The target is a BFN domain-containing protein from a Marinimicrobia bacterium.

Target sequence: MKLVDIKKISHDPRSKGYLVTLKSFEDSHSIDILVGTKDAKQISLAKEGINLPRPSTHDLLLNIVDSFDIKIKKIIITDYKSSTYYSKIVLYNTSMGEIQVDCRPSDGMIISLKSEAPIYISENLFNILSIDDTPPYKVSQNIQVESTSSLKKLNKELGEAIIAEEYEIAARLRDEISALSKKSIKK

Starting nanobody, numbered sequentially along the chain: QVQLVESGGGSVQAGGSLRLSCAASGSIISKYSMGWYRQAPGKQRELVAAISRFGTKRYADFVKGRFTISRDNAKNTVYLQMNSLKPEDTAVYYCKASTLVVRSPFGTGDYWGQGTQVTVSS

The two are predicted to dock like this:
């Protein structure tokens, strides 16, 4: 399975929806998943850490899961059939063990962002659908890439820490990435 | 990394009351579900009370309305008010902070305090 991060959300005028870019931690490949406007808004709010005064449906779902001592292990985007993406939420608790629950990728992405659960894509699906997301460079290479290079390095180290199950290191790297991303946005 | 320090334990006569506190540092407790657990000698550690990030409270059956969990996010502290104490409540009480993820890629999982002794005499 390929570990991915939610990189960005872009409007797609042709489909009148939004593309959520999921980027591999291991290489420069990515996959775009089309979502509706309502789901894109919820993903954006979750990605920015914006909490509204009243709980959203996803906040309610997470509180129910938490209240019954159920943990989230990961989200897996498993399949693409008939123009529809399929995914699963992998849950665990001591009494029931592990179970997998069907969900839409948009809901899985929101749950991942709000709970910090990792997102994976099946290897076969990623190999079929992914593209090389290396940005083109201009001829003149005197641009300011320091922040972008630092973020890219830190995201690679974060992916390595998650794969190695070094979760304290992963937590420190995530906090560092968040702080650096805020500086980059202000520029 | 959150660090948890329990206080408020001690010795009390049966029928008495104690208020346990769990002060957190290094992180904001609003990010965590918080809980109180206890362990008596020769027994397994067991849940006493928990409070979710959204304020939903849960109690073990043996509590029977005698204990109340609460959180004060401004003081970064969780409390356990323990009333009508019984000798069988004698144990080391531990504070726990946990995330929703079994293996959080952004955390080391559950965090525990060192515990505080509660002793209830007949």
């Amino acid at each position: 399975m390929k570990l991915v991060d939610i990189k960005k959300i872009s409007h797609d005028p042709r489909s009148k929806g939004y593309l959520v870019t999921l980027k591999s931690f291991e290489d420069s490949h990515s996959i775009d998943i089309l979502v509706g406007t309502k789901d894109a808004k919820q993903i954006s709010l979750a990605k920015e850490g914006i909490n509204l005064p009243r709980p959203s449906t996803h906040d309610l779902l997470l509180n129910i899961v938490d209240s019954f001592d159920i943990k989230i292990k990961k989200i897996i985007i498993t399949d693409y059939k008939s123009s529809t993406y399929y995914s699963k939420i992998v849950l665990y608790n001591t009494s029931m063990g592990e179970i997998q629950v069907d969900c839409r990728p948009s809901d899985g992405m929101i749950i991942s962002l709000k709970s910090e659960a990792p997102i994976y894509i099946s290897e076969n699906l990623f190999n079929i659908l992914s593209i090389d997301d290396t940005p083109p460079y201009k001829v003149s290479q005197n641009i300011q890439v320091e922040s972008t290079s630092s973020l890219k390095k830190l995201n690679k180290e974060l992916g390595e820490a998650i794969i190695a199950e070094e979760y304290e290191i992963a937590a420190r790297l995530r906090d560092e990435i968040s702080a650096l991303s805020k500086k980059s946005i202000k520029k | 990394q959150v660090q948890l320090v329990e206080s408020g334990g001690g010795s009390v006569q049966a029928g008495g009351s104690l208020r346990l506190s769990c002060a957190a540092s290094g992180s904001i407790i609003s990010k965590y579900s918080m809980g109180w657990y206890r362990q008596a000698p020769g027994k397994q550690r067991e849940l006493v009370a928990a409070i979710s990030r959204f304020g939903t409270k849960r109690y073990a059956d043996f509590v029977k309305g005698r204990f109340t969990i609460s959180r004060d996010n401004a003081k970064n502290t969780v409390y356990l008010q323990m009333n009508s104490l019984k000798p069988e409540d004698t144990a080391v009480y531990y504070c726990k902070a946990s995330t929703l993820v079994v293996r959080s890629p952004f955390g080391t999982g559950d965090y525990w305090g060192q515990g505080t002794q509660v002793t209830v005499s007949s």

Every structure and every effect on binding described here is a computational prediction, not a measurement.

## Mutant 1: S33R

S33R, in CDR1, is predicted to be beneficial. The binder's Ser33 only grazes target Asp66, whereas arginine lies against Asp66 and Asp69 and forms a salt bridge with the latter. Binder Lys96 also gains a salt bridge to target Asp69. A long, positive side chain appears to suit this acidic patch. The mutant becomes the reference, the design on which further replacements are made and judged.

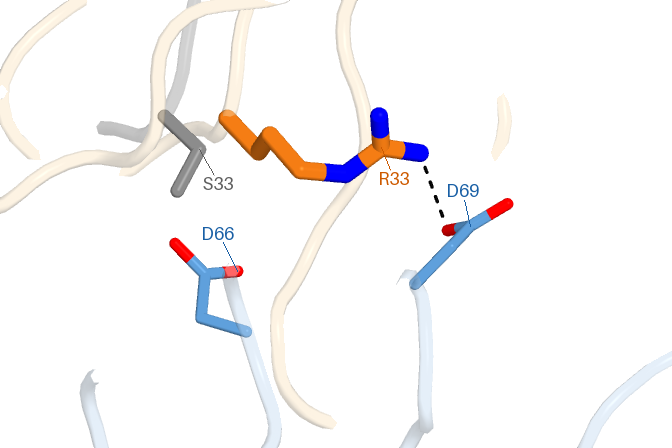
S33R beside target Asp66 and Asp69, with the old side chain in gray, the new one in orange and target residues in blue. Each close-up shows one of several predicted models, with close polar atoms joined by dashes; the text counts only contacts that most of the models share.

## Mutant 2: S52G

In CDR2, S52G is predicted to be deleterious. Ser52 hydrogen-bonds to Asn63 on a target helix, while glycine has no hydroxyl and merely brushes Asp66. The nanobody shifts, and although its Lys31 now pairs with target Glu116, its Lys96 parts from Asp69. The serine probably helps position the loop, and it stays.

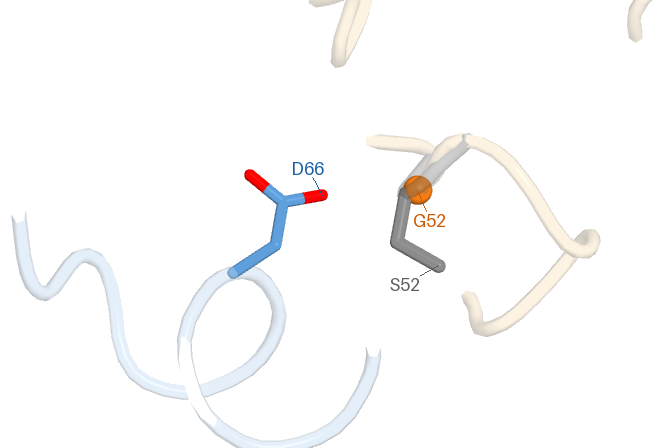
S52G near target Asp66, with the old binder superposed on the new pose.

## Mutant 3: D110L

The CDR3 replacement D110L is predicted to be strongly deleterious. Asp110 forms a salt bridge with Lys71 on a target strand, which leucine cannot do. Losing that charge may be the cause, but the mutant has no reliably modelled position on the target to inspect. Asp110 is kept.

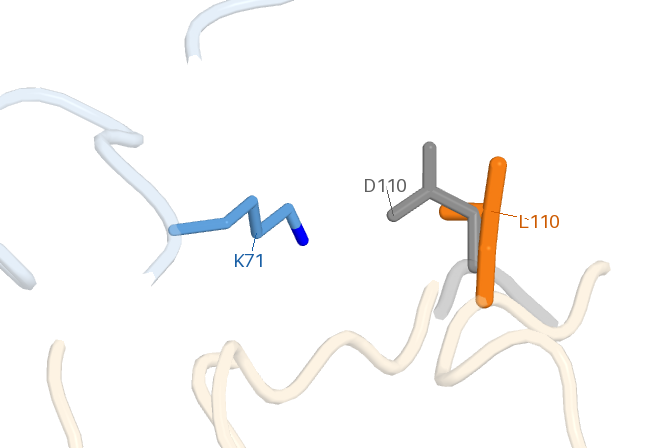
D110L near target Lys71, with the mutant superposed on the reference pose.

## Mutant 4: T56G

A strongly deleterious effect is predicted for T56G, in CDR2. Like Ser52, the binder's Thr56 hydrogen-bonds to target Asn63. Glycine removes the hydroxyl and may loosen the loop, and the nanobody can no longer be placed with confidence. The reference is unchanged.

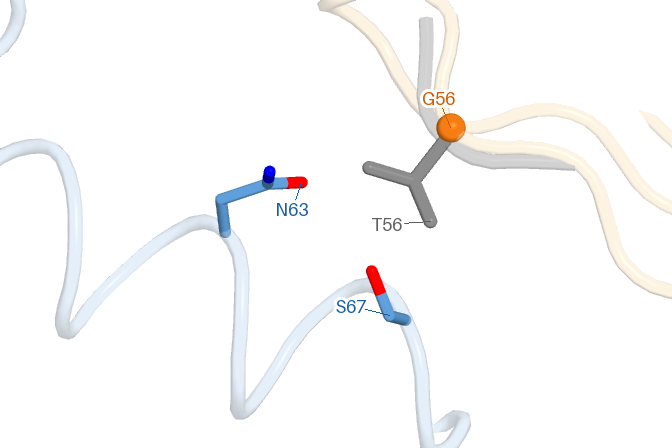
T56G near target Asn63 and Ser67, with the mutant overlaid on the reference pose.

## Mutant 5: F106N

F106N, in CDR3, is predicted to be beneficial. Neither the large, hydrophobic phenylalanine nor the smaller, polar asparagine touches the target consistently, so the contacts do not explain the gain. Asn106 joins Arg33 in the reference.

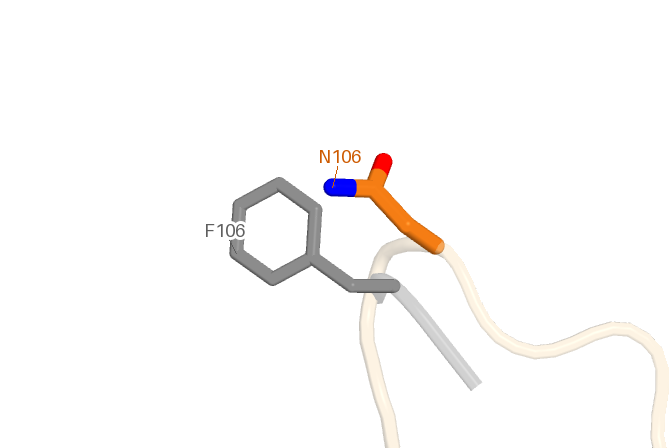
F106N, with no target residue near enough to be drawn.

## Mutant 6: T99P

For T99P, also in CDR3, the predicted effect is beneficial. Threonine and proline both hydrogen-bond to target Lys71 through their backbone. Since proline restricts backbone rotation, it may hold the loop in a shape that already fits the target. Pro99 is carried forward.

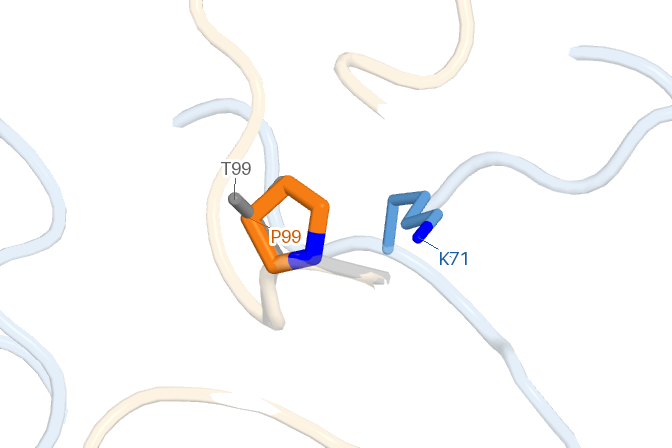
T99P beside target Lys71.

## Mutant 7: R103V

R103V is predicted to be neutral. Arg103, in CDR3, hydrogen-bonds to the backbone of target Glu116 and rests against Pro118. Valine retains only the contact with Pro118, which suggests that the hydrogen bond adds little. The reference keeps Arg103.

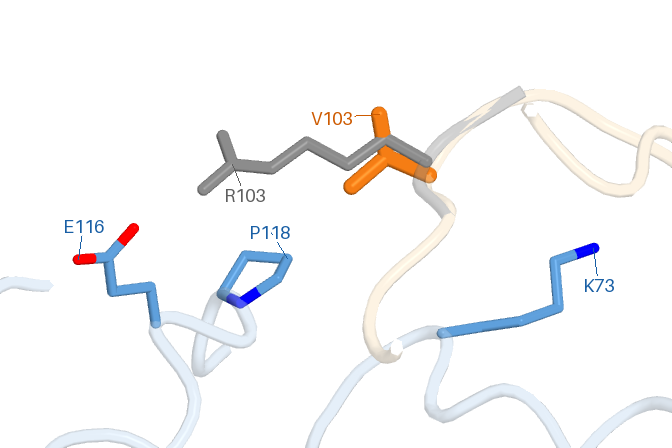
R103V among target Lys73, Glu116 and Pro118.

## Mutant 8: F54M

The CDR2 replacement F54M is predicted to be beneficial. Phe54 lies against Leu62 and Asn63 of the target helix. Methionine touches only Asn63, but the neighbouring binder residue Arg53 gains a salt bridge to target Asp66. A slimmer, more flexible side chain may let the loop settle so that these charges meet. Met54 enters the reference.

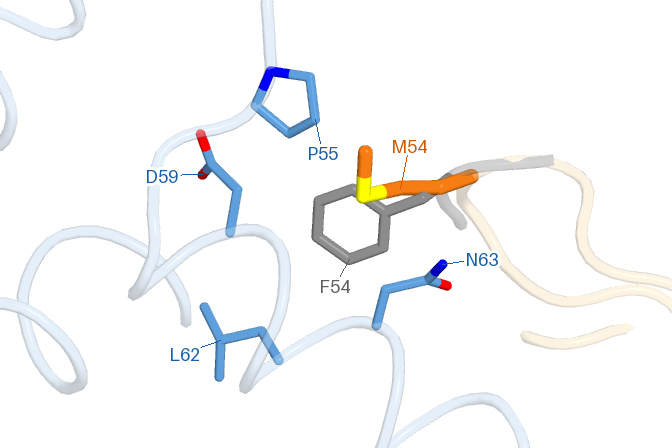
F54M near target Pro55, Asp59, Leu62 and Asn63.

## Mutant 9: S98E

In CDR3, S98E is predicted to be deleterious. Ser98 sits at the fringe of target Asp69 and Lys71, and glutamate brings a negative charge close to Asp69. That aspartate loses its salt bridge with binder Lys96, though it gains one with binder Arg58. Repulsion between like charges is the likely cost, and Ser98 stays.

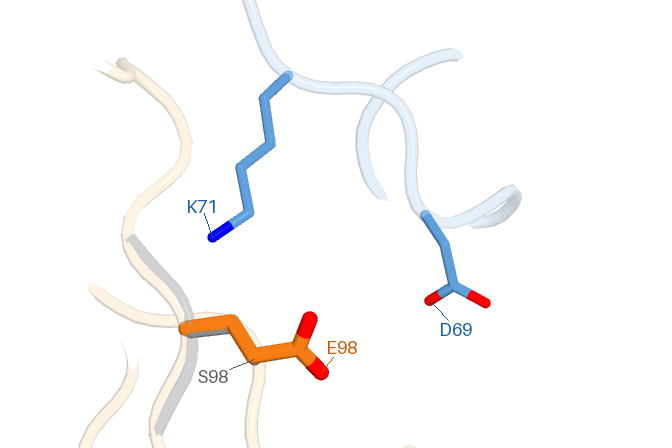
S98E beside target Asp69 and Lys71, with the old binder superposed on the new pose.

## Mutant 10: G107P

A neutral effect is predicted for G107P, in CDR3. Gly107 scarcely reaches target Tyr92, while proline rests against it, and the backbone of binder Thr108 gains a hydrogen bond to target Lys71. Added contact does not necessarily improve a design. The reference retains glycine.

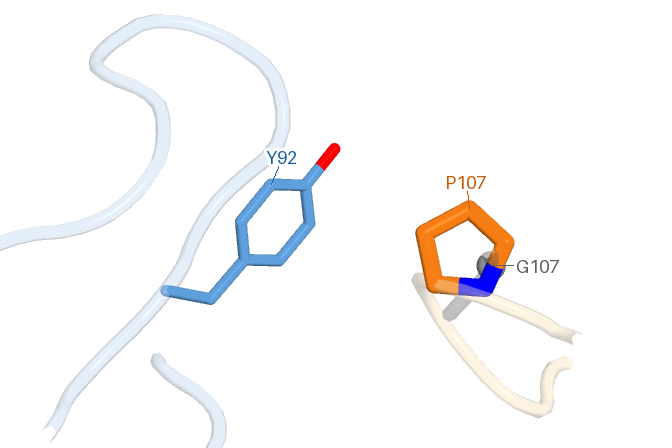
G107P beside target Tyr92.

## Mutant 11: R33D

R33D is predicted to be strongly deleterious. In the reference, Arg33 hydrogen-bonds to the backbone of target Asp66 and Ser67 and pairs with Asp69. Aspartate is shorter, cannot donate those bonds and is probably repelled by the acidic patch. No dependable arrangement of the complex emerges, and Arg33 is kept.

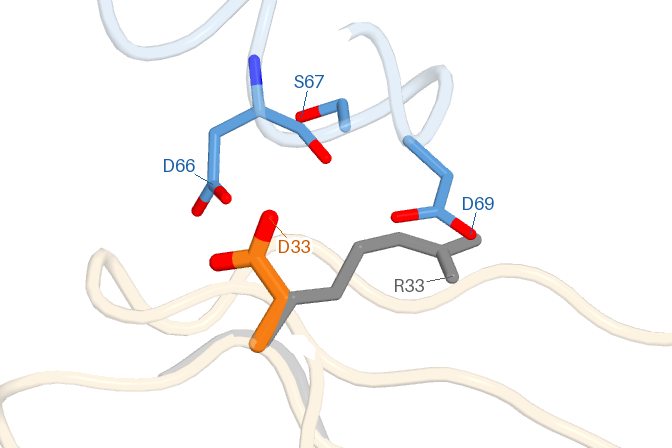
R33D near target Asp66, Ser67 and Asp69, with the mutant overlaid on the reference pose.

## Mutant 12: R103K

The predicted effect of R103K is neutral. Lysine gives up arginine's hydrogen bond to the backbone of target Glu116 and leans on Pro118 instead. With arginine, valine and lysine faring alike, this position seems to need neither that bond nor a charge. The reference is unchanged.

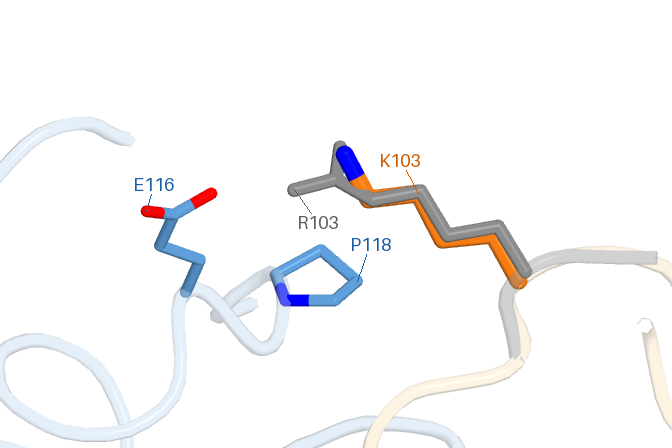
R103K beside target Glu116 and Pro118.

## Mutant 13: L100Y

L100Y, in CDR3, is predicted to be deleterious. Leu100 nestles against target Asp66 and Ile72, between helix and strand, and bonds backbone to backbone with Ile72. Tyrosine keeps that bond and reaches target Leu62 and Ser115, but no longer packs against Ile72. Binder Pro99 also loses its hydrogen bond to target Lys71, so the ring may be displacing the loop. Leucine stays.

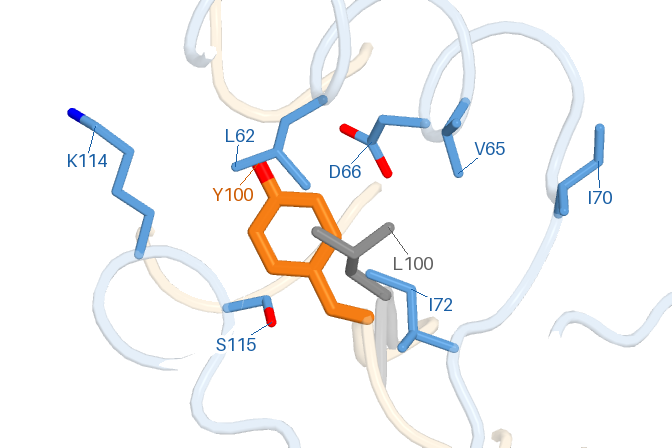
L100Y among target residues including Leu62, Asp66, Ile72 and Ser115.

## Mutant 14: L100Q

At the same position, L100Q is predicted to be deleterious. Glutamine preserves leucine's contacts and adds a hydrogen bond to the backbone of target Leu62, so the contacts alone do not explain the loss. Taking a polar amide out of water may cost more than the new bond repays. The replacement is set aside.

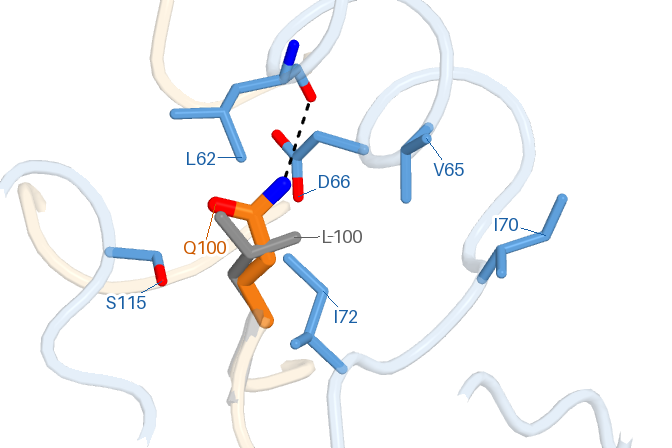
L100Q among target residues including Leu62, Val65, Asp66 and Ile72.

## Mutant 15: L100W

A deleterious effect is predicted for L100W. Tryptophan keeps leucine's contacts and spreads onto target Leu62, Val65 and Ser115. However, its binder neighbours lose theirs: Pro99 its hydrogen bond to target Lys71, Val101 its contact with Ser115, and Val102 its backbone bond with Ile72. The bulky ring probably pries the loop from the strand. Leu100 remains, apparently offering a better mix of size and hydrophobicity than tyrosine, glutamine or tryptophan.

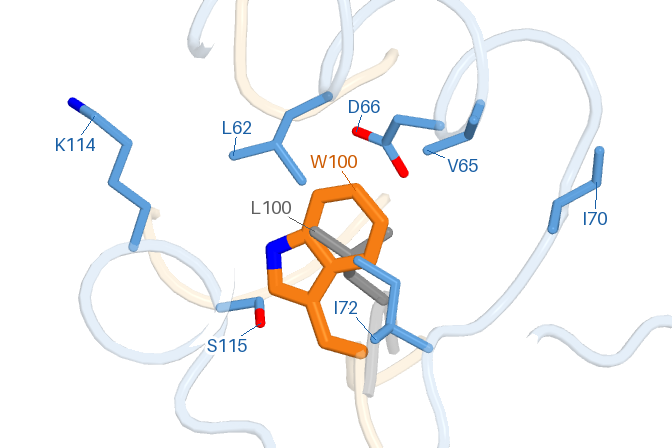
L100W among target residues including Leu62, Val65, Asp66, Ile72 and Ser115.

## Mutant 16: R33K

R33K is predicted to be neutral. Like arginine, lysine bonds to the backbone of target Asp66 and Ser67 and pairs with Asp69, supporting the idea that reach and positive charge matter here. Elsewhere, binder Lys31 gains a salt bridge to target Glu116, while binder Lys96 and Asp110 lose theirs to Asp69 and Lys71. Asp110 also moves away from the like charge of target Asp69. These changes may offset one another, and the reference keeps arginine.

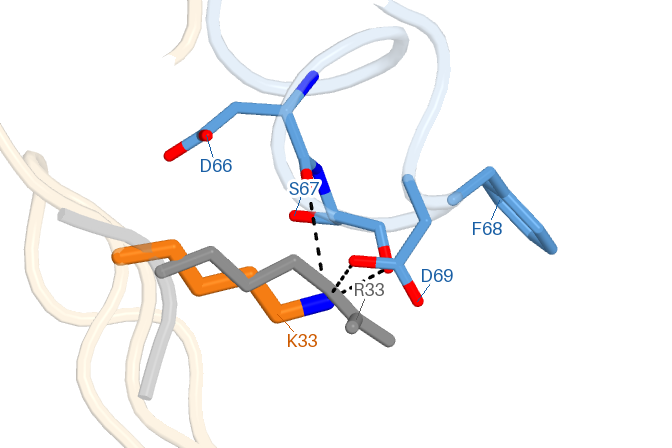
R33K beside target Asp66, Ser67, Phe68 and Asp69.

## Mutant 17: S98A

For S98A, the predicted effect is neutral. Alanine, like serine, only skims target Asp69 and Lys71. The hydroxyl seems dispensable, as both small, uncharged residues fare better here than glutamate. Ser98 is retained.

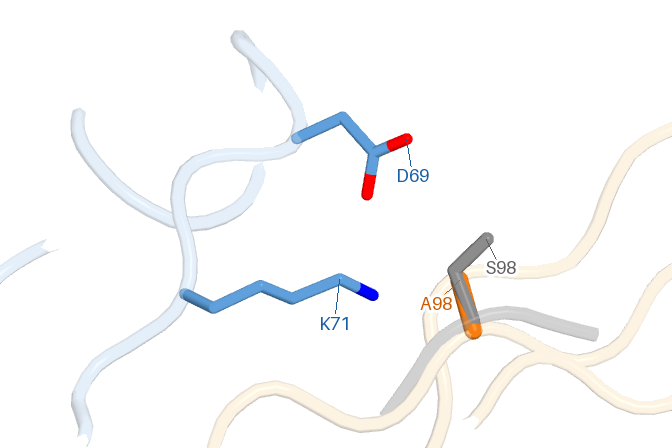
S98A near target Asp69 and Lys71.

## Mutant 18: V101K

The CDR3 replacement V101K is predicted to be strongly deleterious. Val101 fits against target Ser115 and Ala117, whereas lysine lies along Glu116 without forming a salt bridge. Binder Arg33 and Arg103 lose their hydrogen bonds to the backbone of target Ser67 and Glu116, respectively, and new packing by binder Met54 and Leu100 does not compensate. This spot appears to suit a compact, nonpolar side chain, and valine stays.

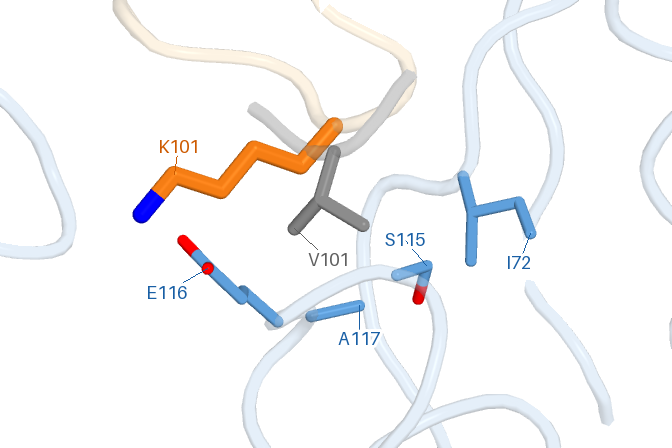
V101K near target Ile72, Ser115, Glu116 and Ala117, with the old binder superposed on the new pose.

## The resulting design

The best design overall is S33R+F54M+T99P+F106N. Together these replacements are predicted to be strongly beneficial relative to the starting nanobody, and the interface is modelled with confidence.

Final sequence: QVQLVESGGGSVQAGGSLRLSCAASGSIISKYRMGWYRQAPGKQRELVAAISRMGTKRYADFVKGRFTISRDNAKNTVYLQMNSLKPEDTAVYYCKASPLVVRSPNGTGDYWGQGTQVTVSS

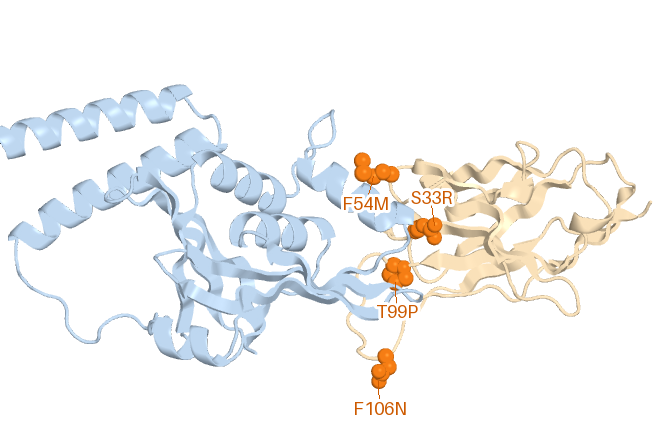
The whole final complex, with the target in pale blue, the binder in pale orange and the side chains that differ from the start as orange spheres.

## What the target wants from a binder

The predictions favor a CDR3 that runs along target Lys71 and Ile72, held by backbone hydrogen bonds from binder Pro99, Leu100 and Val102. They prefer proline at 99, a medium-sized aliphatic side chain at 100 and a compact, nonpolar one at 101. Aspartate is favored over leucine at 110, although its salt bridge to target Lys71 may not be the whole reason.

Opposite target Asp66 and Asp69, they favor positive charge: arginine or lysine at binder position 33, accompanied by Arg53 and Lys96. Around target Asn63, they favor the hydroxyls of binder Ser52 and Thr56, with methionine over phenylalanine at 54. Binder positions 103 and 107 tolerate the replacements tried, and asparagine is preferred to phenylalanine at 106 despite making no steady contact.

The predictions argue against acidic residues at binder positions 33 and 98, glycine at 52 and 56, aromatic or polar side chains at 100, and lysine at 101.